An arginine on a loop, immediately after a glycine, was the most distinctive residue of the site addressed in this run. The target was a KOW domain-containing protein from Bacillales, and the binder was a nanobody of 122 residues. All structures and effects on binding described here were computed, and none was measured.

Target sequence: MTKPMEMPKPGQVVLVTRGKHAGTYAVVIKIEPDRFVWIADGDKRRFDKPKKKNLRHIRPMPYVDEKVARQLQETGRVSNAMLRFAIRTFISYHESKPNEENAESQEKGEDSSG

Starting nanobody: QVQLQESGGGLVQAGGSLRLSCAVSGSIYSINQMGWYRQAPGKQREFVASILSGGVTFYRDSVKGRFTISRDNAKNTVYLQMNSLKPEDTAVYYCNANAVTRDNRGRAYDYWGQGTQVTVSS

Backbone model:
């Protein structure tokens, strides 16, 4: 039986929590049974060369980009631009959430970790 | 300059199996993805299955569990094993490769085969 709360969905944004790309966001493009996902961000981790990550090394974010999910389902691919847009959309939503910090994301939370 | 050669289509009874093959030749620098699409009369071409260079696969929901895509990297050949065929699988099946050729200066393009007919009878 699948554990839905533990398995992210295609199109879902995740935070990478381990490895050299820790602290960056990516999009799930495929789930392998049992323990792994394939992720891409349309930039350093392009769709044609996704990274395999253990589920313990990512944190699913509360955002599934429905256009990415639909494109993957219907065509077996998604453009790198759509992946970048999905991540930017998530970040914009997260930073503009009214009760994020009390000052409407004035922290922005970006320390240019790259 | 890139050529895709499909084979393995034909007529089969419902419940039967077929295996499609597609070999890619030409001045290829790299292949990002290979796949199969199909088009039935009067319908738009639709995605069936694809495989990335690293082995990650994707399937249209209606074929999951019945079709298996695989690749022989040494031969630049992709296969589609089609089991439990149904009349609604009847279509022309097209091989696709998203590839960078030596003349493209790093840009990838989609290349298509001529198609092979698959007919699944009642």
């Amino acid at each position: 039986m699948t554990k839905p709360m533990e398995m992210p969905k295609p199109g879902q944004v995740v935070l990478v929590t381990r490895g050299k790309h820790a602290g960056t966001y990516a999009v799930v493009i495929k789930i392998e049974p049992d323990r792994f996902v394939w992720i891409a961000d349309g930039d350093k981790r392009r769709f044609d060369k996704p990274k395999k990550k253990n589920l313990r090394h990512i944190r699913p974010m509360p955002y599934v980009d429905e256009k990415v999910a639909r494109q993957l389902q219907e065509t077996g691919r998604v453009s790198n631009a759509m992946l970048r847009f999905a991540i930017r959309t998530f970040i914009s939503y997260h930073e503009s959430k009214p009760n994020e910090e009390n000052a409407e994301s004035q922290e922005k939370g970006e320390d240019s970790s790259g | 300059q890139v050529q895709l050669q499909e084979s393995g289509g034909g007529l089969v009874q419902a419940g039967g199996s077929l295996r499609l093959s597609c070999a890619v030749s030409g001045s290829i620098y790299s292949i990002n993805q290979m796949g199969w699409y199909r088009q039935a009369p009067g319908k738009q071409r639709e995605f069936v299955a694809s495989i990335l260079s690293g082995g990650v696969t994707f399937y249209r929901d209606s074929v999951k569990g019945r079709f298996t895509i695989s690749r022989d990297n040494a031969k630049n050949t992709v296969y589609l094993q089609m089991n439990s065929l149904k009349p609604e699988d009847t279509a022309v099946y097209y091989c696709n490769a998203n590839a960078v050729t030596r003349d493209n200066r790093g840009r990838a393009y989609d290349y298509w085969g001529q198609g092979t007919q698959v007919t699944v009878s009642s």

Residues were numbered sequentially along each chain, not by an antibody scheme. On the target, the loop bearing G76 and R77 followed a helical stretch from L72 to T75. The site also took in a second loop, F47 to K49, and the strand residues I29, K30, W38 and P50.

The starting nanobody met the strands through CDR2, with L52 against target F47 and P50, V56 against K30 and W38, and T57 hydrogen-bonded to K30. Binder F58 lay among target I29, F47, L72 and G76, while the framework residues Y37, F47 and D61 met the end of the target's helix. Binder Q33 and S50 hydrogen-bonded to the backbone of target G76, and binder D110 paired with target R77. A script chose the replacements, and each candidate was built on and compared with the best design so far, called the parent.

The first candidate changed D to Y at position 110, in CDR3, and the predicted effect was strongly negative. In the parent, the aspartate formed a salt bridge with target R77. Tyrosine is neutral and much larger, and with it the nanobody could not be placed reliably on the target. Loss of the charge pairing was a likely cause, although this candidate could not separate that from the added bulk. The starting design remained the parent.

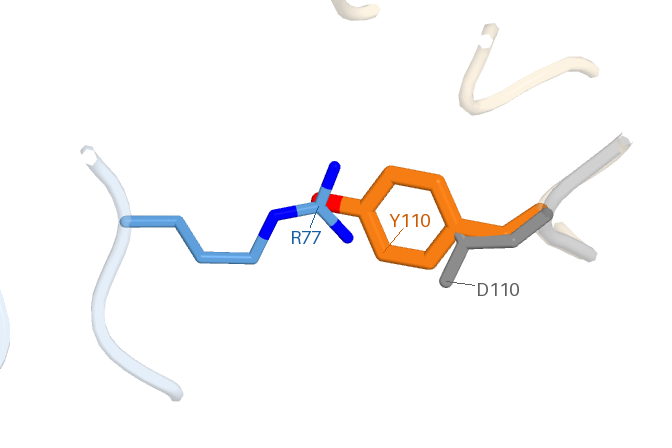
D to Y at position 110, overlaid on the parent's pose beside target R77, with the old side chain in gray, the new one in orange and the target in blue. Throughout, dashed lines are the polar contacts of just the one model drawn; some don't hold up in repeat predictions, and the text doesn't count them.

Three replacements came together next: L to M at position 52 and S to T at position 53, both in CDR2, and N to D at position 96 in CDR3. They had a large negative predicted effect. Binder L52 had rested on target F47 and P50, whereas S53 had only grazed target D48 and K49, and N96 had made marginal contact with R77. No dependable pose emerged for the candidate. A flexible methionine may have fitted the nonpolar patch less well than leucine, but the loss could not be assigned to any one replacement, and all were discarded.

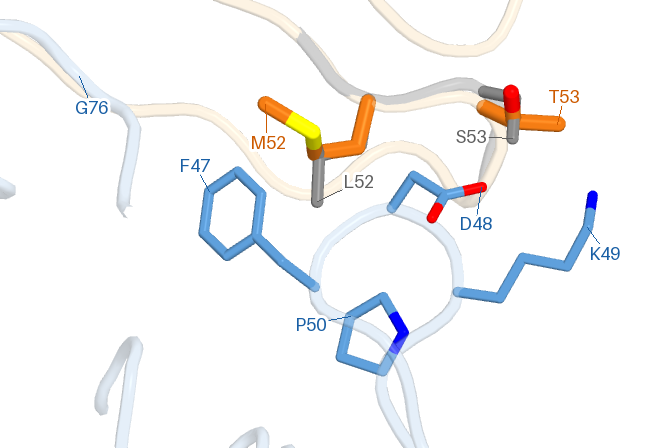
L to M at position 52 and S to T at position 53, overlaid on the parent's pose near target F47, D48, K49 and P50.

Changing M to A at position 34, in CDR1, left predicted binding essentially unchanged. Neither side chain kept up any contact with the target. This position usually points into the core of a nanobody, which would fit its lack of influence on the interface, though a smaller residue there could still matter for folding. The parent kept its methionine.

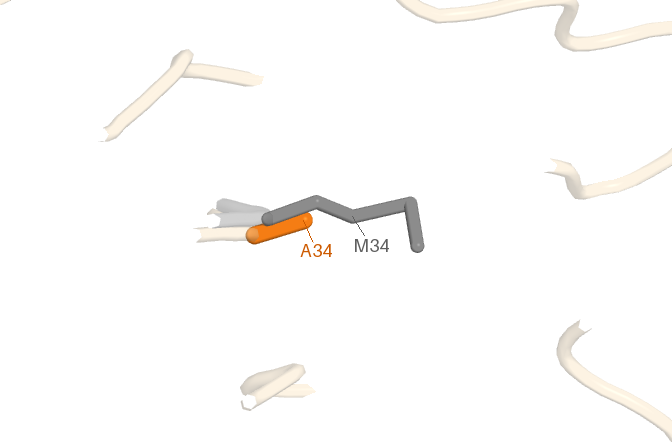
M to A at position 34, with no target residue near enough to be drawn.

Another candidate combined Q to E at position 33 in CDR1, V to Y at position 56 in CDR2 and N to W at position 96 in CDR3, and its predicted effect was negative by a wide margin. Binder Q33 had hydrogen-bonded to the backbone of target G76 and leaned on R77, V56 had sat against target K30 and W38, and N96 had brushed R77. The new complex was too uncertain for its contacts to be read. Glutamate lacks the hydrogen-bond donor of glutamine, and either aromatic ring might have crowded the interface, but these possibilities could not be told apart. None of the three was retained.

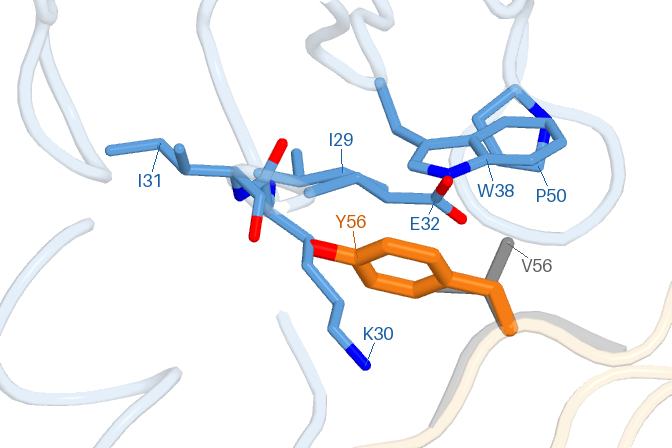
V to Y at position 56, overlaid on the parent's pose near target I29 to E32, W38 and P50.

A sharply negative predicted effect followed from V to T at position 56 alone. Threonine has nearly the shape of valine, with a hydroxyl in place of one methyl group, yet the candidate had no well-defined pose. Valine had lain against target W38 and K30, whose indole ring and long aliphatic stem both offer nonpolar surface. The result suggested that a hydroxyl was poorly accommodated there, perhaps because it would shed water without finding a partner. Valine stayed.

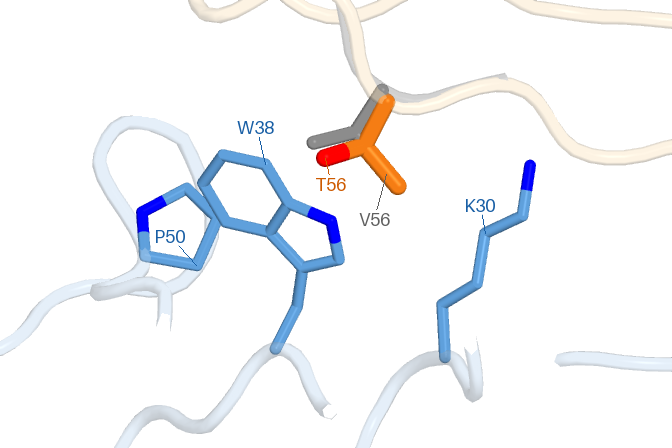
V to T at position 56, overlaid on the parent's pose with target K30, W38 and P50.

For N to L at position 98, in CDR3, the predicted effect was strongly negative. The asparagine had made only glancing contact with target R77, and the leucine variant could not be positioned with any certainty. So slight a contact did not explain so large a loss. The polar amide may have helped to shape CDR3, and it was kept.

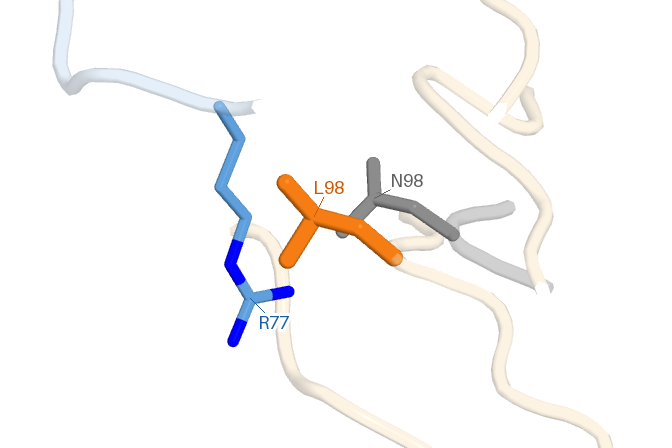
N to L at position 98, shown with target R77.

The next candidate carried V to M at position 56 and Y to H at position 59, both in CDR2, with D to R at position 110 in CDR3. Together they gave a large negative predicted effect. Binder Y59 had no lasting contact with the target, but V56 had covered target K30 and W38, and D110 had paired with R77. The candidate yielded no trustworthy arrangement. An arginine at position 110 would have brought a positive charge toward target R77, so repulsion was plausible, although its share was not isolated. The parent was unchanged.

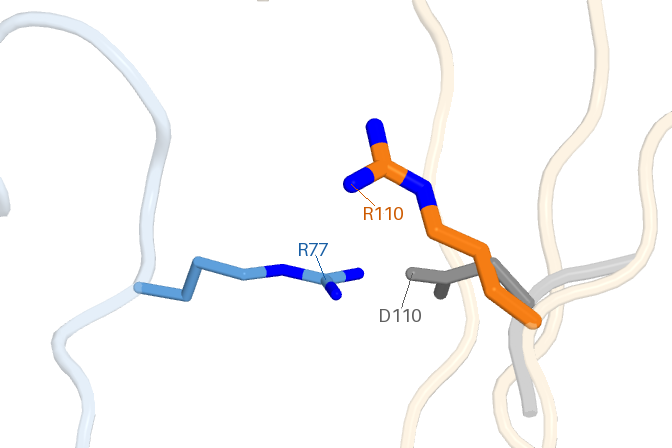
D to R at position 110, overlaid on the parent's pose beside target R77.

With G to I at position 54, in CDR2, the predicted effect was positive. Glycine, having no side chain, had made no consistent contact, whereas isoleucine reached target W38 and P50. The rings of tryptophan and proline suit a branched hydrocarbon, and covering them probably accounted for the gain. Elsewhere, binder F58 lost its contact with target L72. This candidate became the parent, and I54 was carried forward.

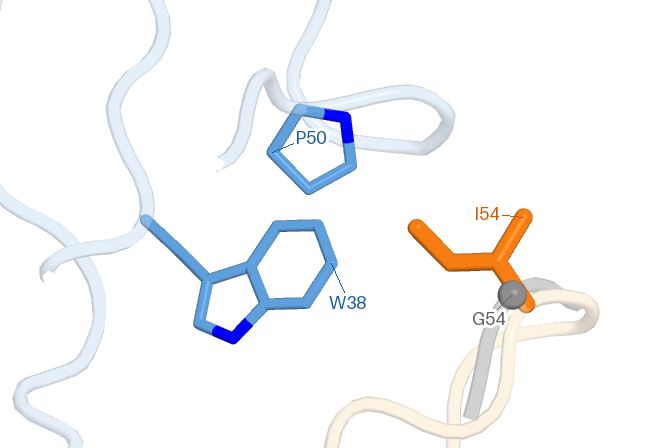
G to I at position 54, shown with target W38 and P50.

On this parent, D to N at position 110 had a strongly negative predicted effect. The salt bridge to target R77 gave way to a hydrogen bond, and the nanobody shifted on the target. Asparagine is almost the same size as aspartate, so bulk was an unlikely explanation. Taken with the earlier tyrosine and arginine candidates, this pointed to the negative charge as the property that mattered, and D110 was retained.

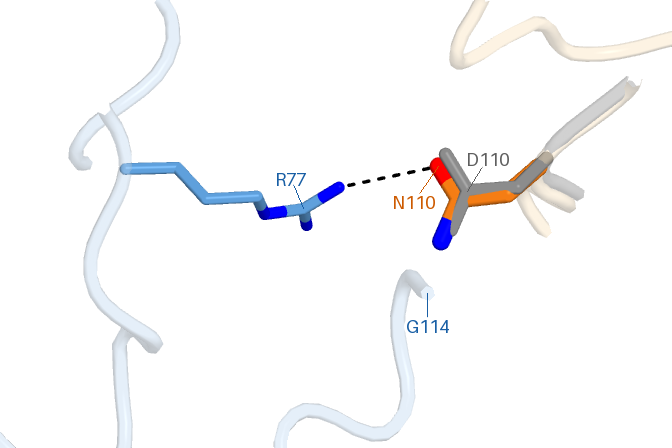
D to N at position 110, shown with target R77 and G114.

When the replacement was F to Y at position 58, in CDR2, the predicted effect was large and negative. Phenylalanine had lain against target I29, F47 and G76. Tyrosine still touched F47 and G76, reached L72, and hydrogen-bonded to the backbone of I29 instead of packing on that residue. However, neighbouring binder T57 lost its side-chain hydrogen bond to target K30. Burying a hydroxyl in these largely nonpolar surroundings may have cost more than the new bond returned. The candidate was set aside.

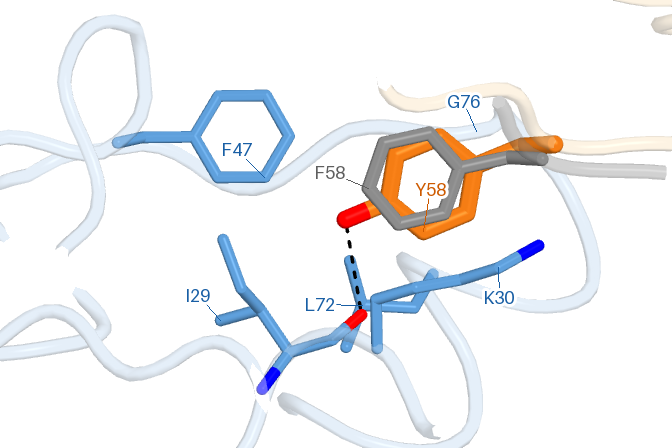
F to Y at position 58, shown with target I29, K30, F47, L72 and G76.

The predicted effect of N to R at position 32, in CDR1, was positive. Like the asparagine before it, the arginine rested against target D48, and elsewhere binder F58 regained its contact with target L72. A long, positively charged side chain may have suited the acidic D48, but no salt bridge was seen, and the arginine also came near the like charge of target R46. The contacts therefore explained the gain only in part. R32 joined I54 in the new parent.

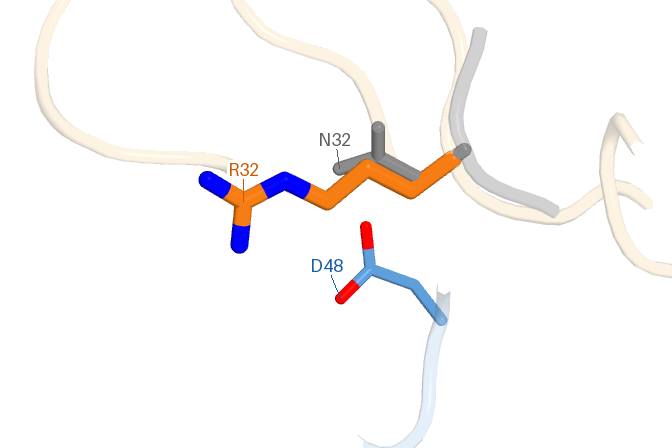
N to R at position 32, shown with target D48.

A candidate spanning the three CDRs had R to Y at position 32, L to F at position 52 and D to Y at position 110. Its predicted effect was heavily negative. In the parent, R32 lay on target D48, L52 fitted against target F47, D48 and P50, and D110 held the salt bridge with R77. No credible pose was found after the replacements. Tyrosine at position 110 had already been very unfavorable alone and might have sufficed here, so little could be concluded about the other two. All three were dropped.

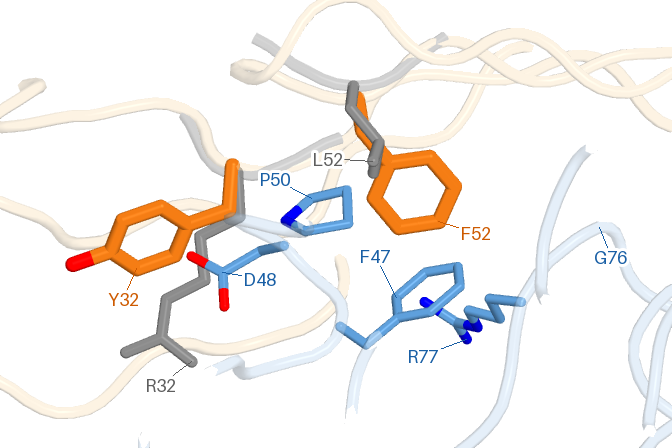
L to F at position 52 and R to Y at position 32, overlaid on the parent's pose near target F47, D48, P50, G76 and R77.

Combining Q to P at position 33 in CDR1, T to S at position 57 in CDR2 and G to D at position 106 in CDR3 produced a positive predicted effect. Proline gave up the glutamine's hydrogen bond to the backbone of target G76, but stayed against R77 and also touched D48. Serine kept the backbone hydrogen bond to target K30 without the side-chain bond listed for threonine, and position 106 made no sustained contact in either form. Nearby, binder S50 settled against target G76, and binder S53 gained hydrogen bonds with target D48 that involved the backbone of each residue. Proline might have stiffened CDR1 and let CDR2 seat more closely, but no candidate tested these replacements separately. All three passed into the parent.

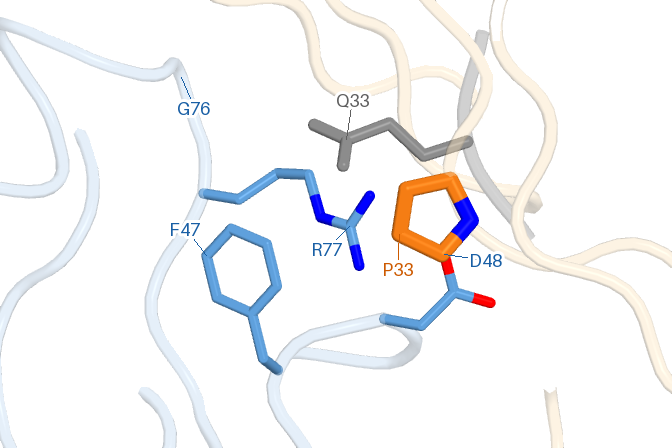
Q to P at position 33, shown with target F47, D48, G76 and R77.

For I to L at position 54, the predicted effect was negative. In this parent the isoleucine lay against target W38, K49 and P50, whereas leucine reached only K49. The two are isomers of similar hydrophobicity, so the difference was probably one of shape. Branching next to the backbone appeared to put isoleucine over the tryptophan and proline rings, which neither leucine nor glycine covered. Isoleucine remained.

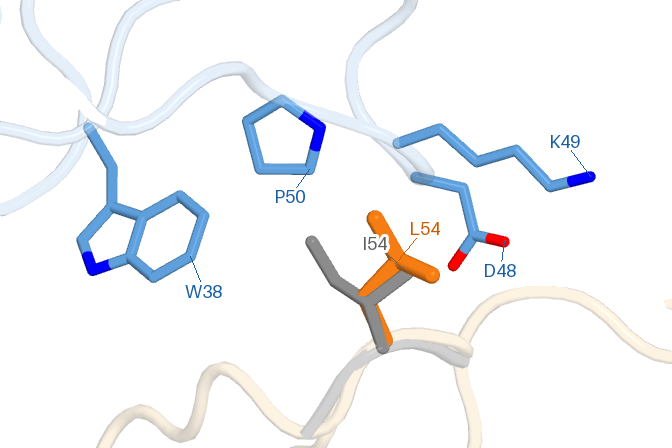
I to L at position 54, shown with target W38, D48, K49 and P50.

A neutral predicted effect came from F to L at position 58. Phenylalanine had by then been touching target I29, K30, F47 and L72, while leucine touched K30 and G76. The reduced packing carried no evident penalty, which suggested that an aromatic ring was dispensable. Beside the tyrosine result, obtained on an earlier parent, this implied that the position tolerated a smaller nonpolar residue more readily than a longer one with a polar tip. With nothing gained, the parent kept F58.

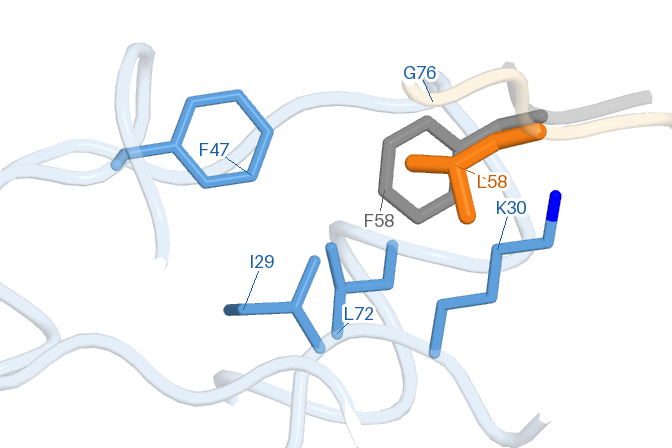
F to L at position 58, shown with target I29, K30, F47, L72 and G76.

Changing V to Q at position 56 gave a strongly negative predicted effect. Valine had rested on target W38, but glutamine found no stable contact, and the nanobody adopted a different pose. As with threonine, a polar group seemed ill suited to the surface of the tryptophan, and the greater length of glutamine may have added to the mismatch. The replacement was not adopted.

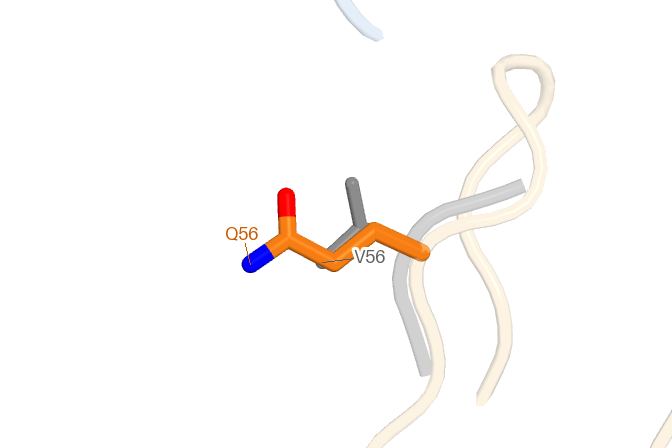
V to Q at position 56, with the parent overlaid on the candidate's pose and no target residue near enough to be drawn.

The best design overall carried N to R at position 32, Q to P at position 33, G to I at position 54, T to S at position 57 and G to D at position 106. Relative to the starting nanobody, their combined predicted effect was strongly positive, and the interface was modelled with confidence.

Final nanobody: QVQLQESGGGLVQAGGSLRLSCAVSGSIYSIRPMGWYRQAPGKQREFVASILSIGVSFYRDSVKGRFTISRDNAKNTVYLQMNSLKPEDTAVYYCNANAVTRDNRDRAYDYWGQGTQVTVSS

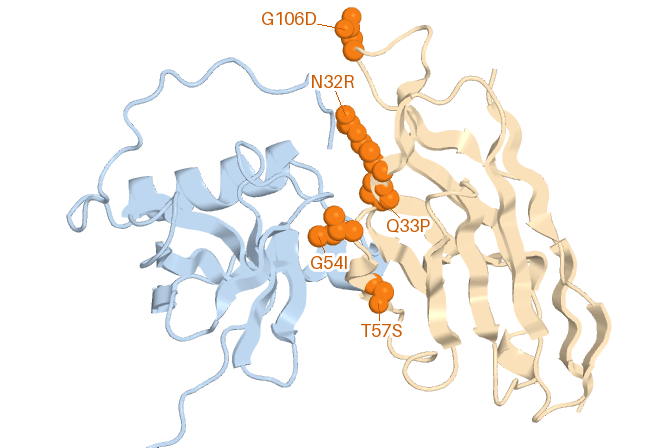
The whole final complex, with the target in pale blue, the binder in pale orange and the side chains that differ from the start as orange spheres.

The predictions favored a binder that met target R77 with a negative charge and covered the patch around target W38, F47 and P50 with nonpolar CDR2 side chains. Aspartate at binder position 110 supplied the charge, supported in the final model by a hydrogen bond from N96 to R77. In CDR2, the preferred residues were isoleucine at position 54, valine at position 56, and phenylalanine or leucine at position 58, alongside L52, which was never varied alone. Target D48 was surrounded by binder R32, P33, L52 and S53, of which only the arginine was shown to help by itself. Binder S57 held target K30 through its backbone, while binder Y37, F47, S50 and D61 engaged target Q73 to G76 and went untested. The predictions disfavored removing the charge at position 110, even with a hydrogen bond preserved, adding polar groups at positions 56 or 58, and placing leucine at positions 54 or 98. Close resemblance between side chains was a poor guide to what this site would tolerate.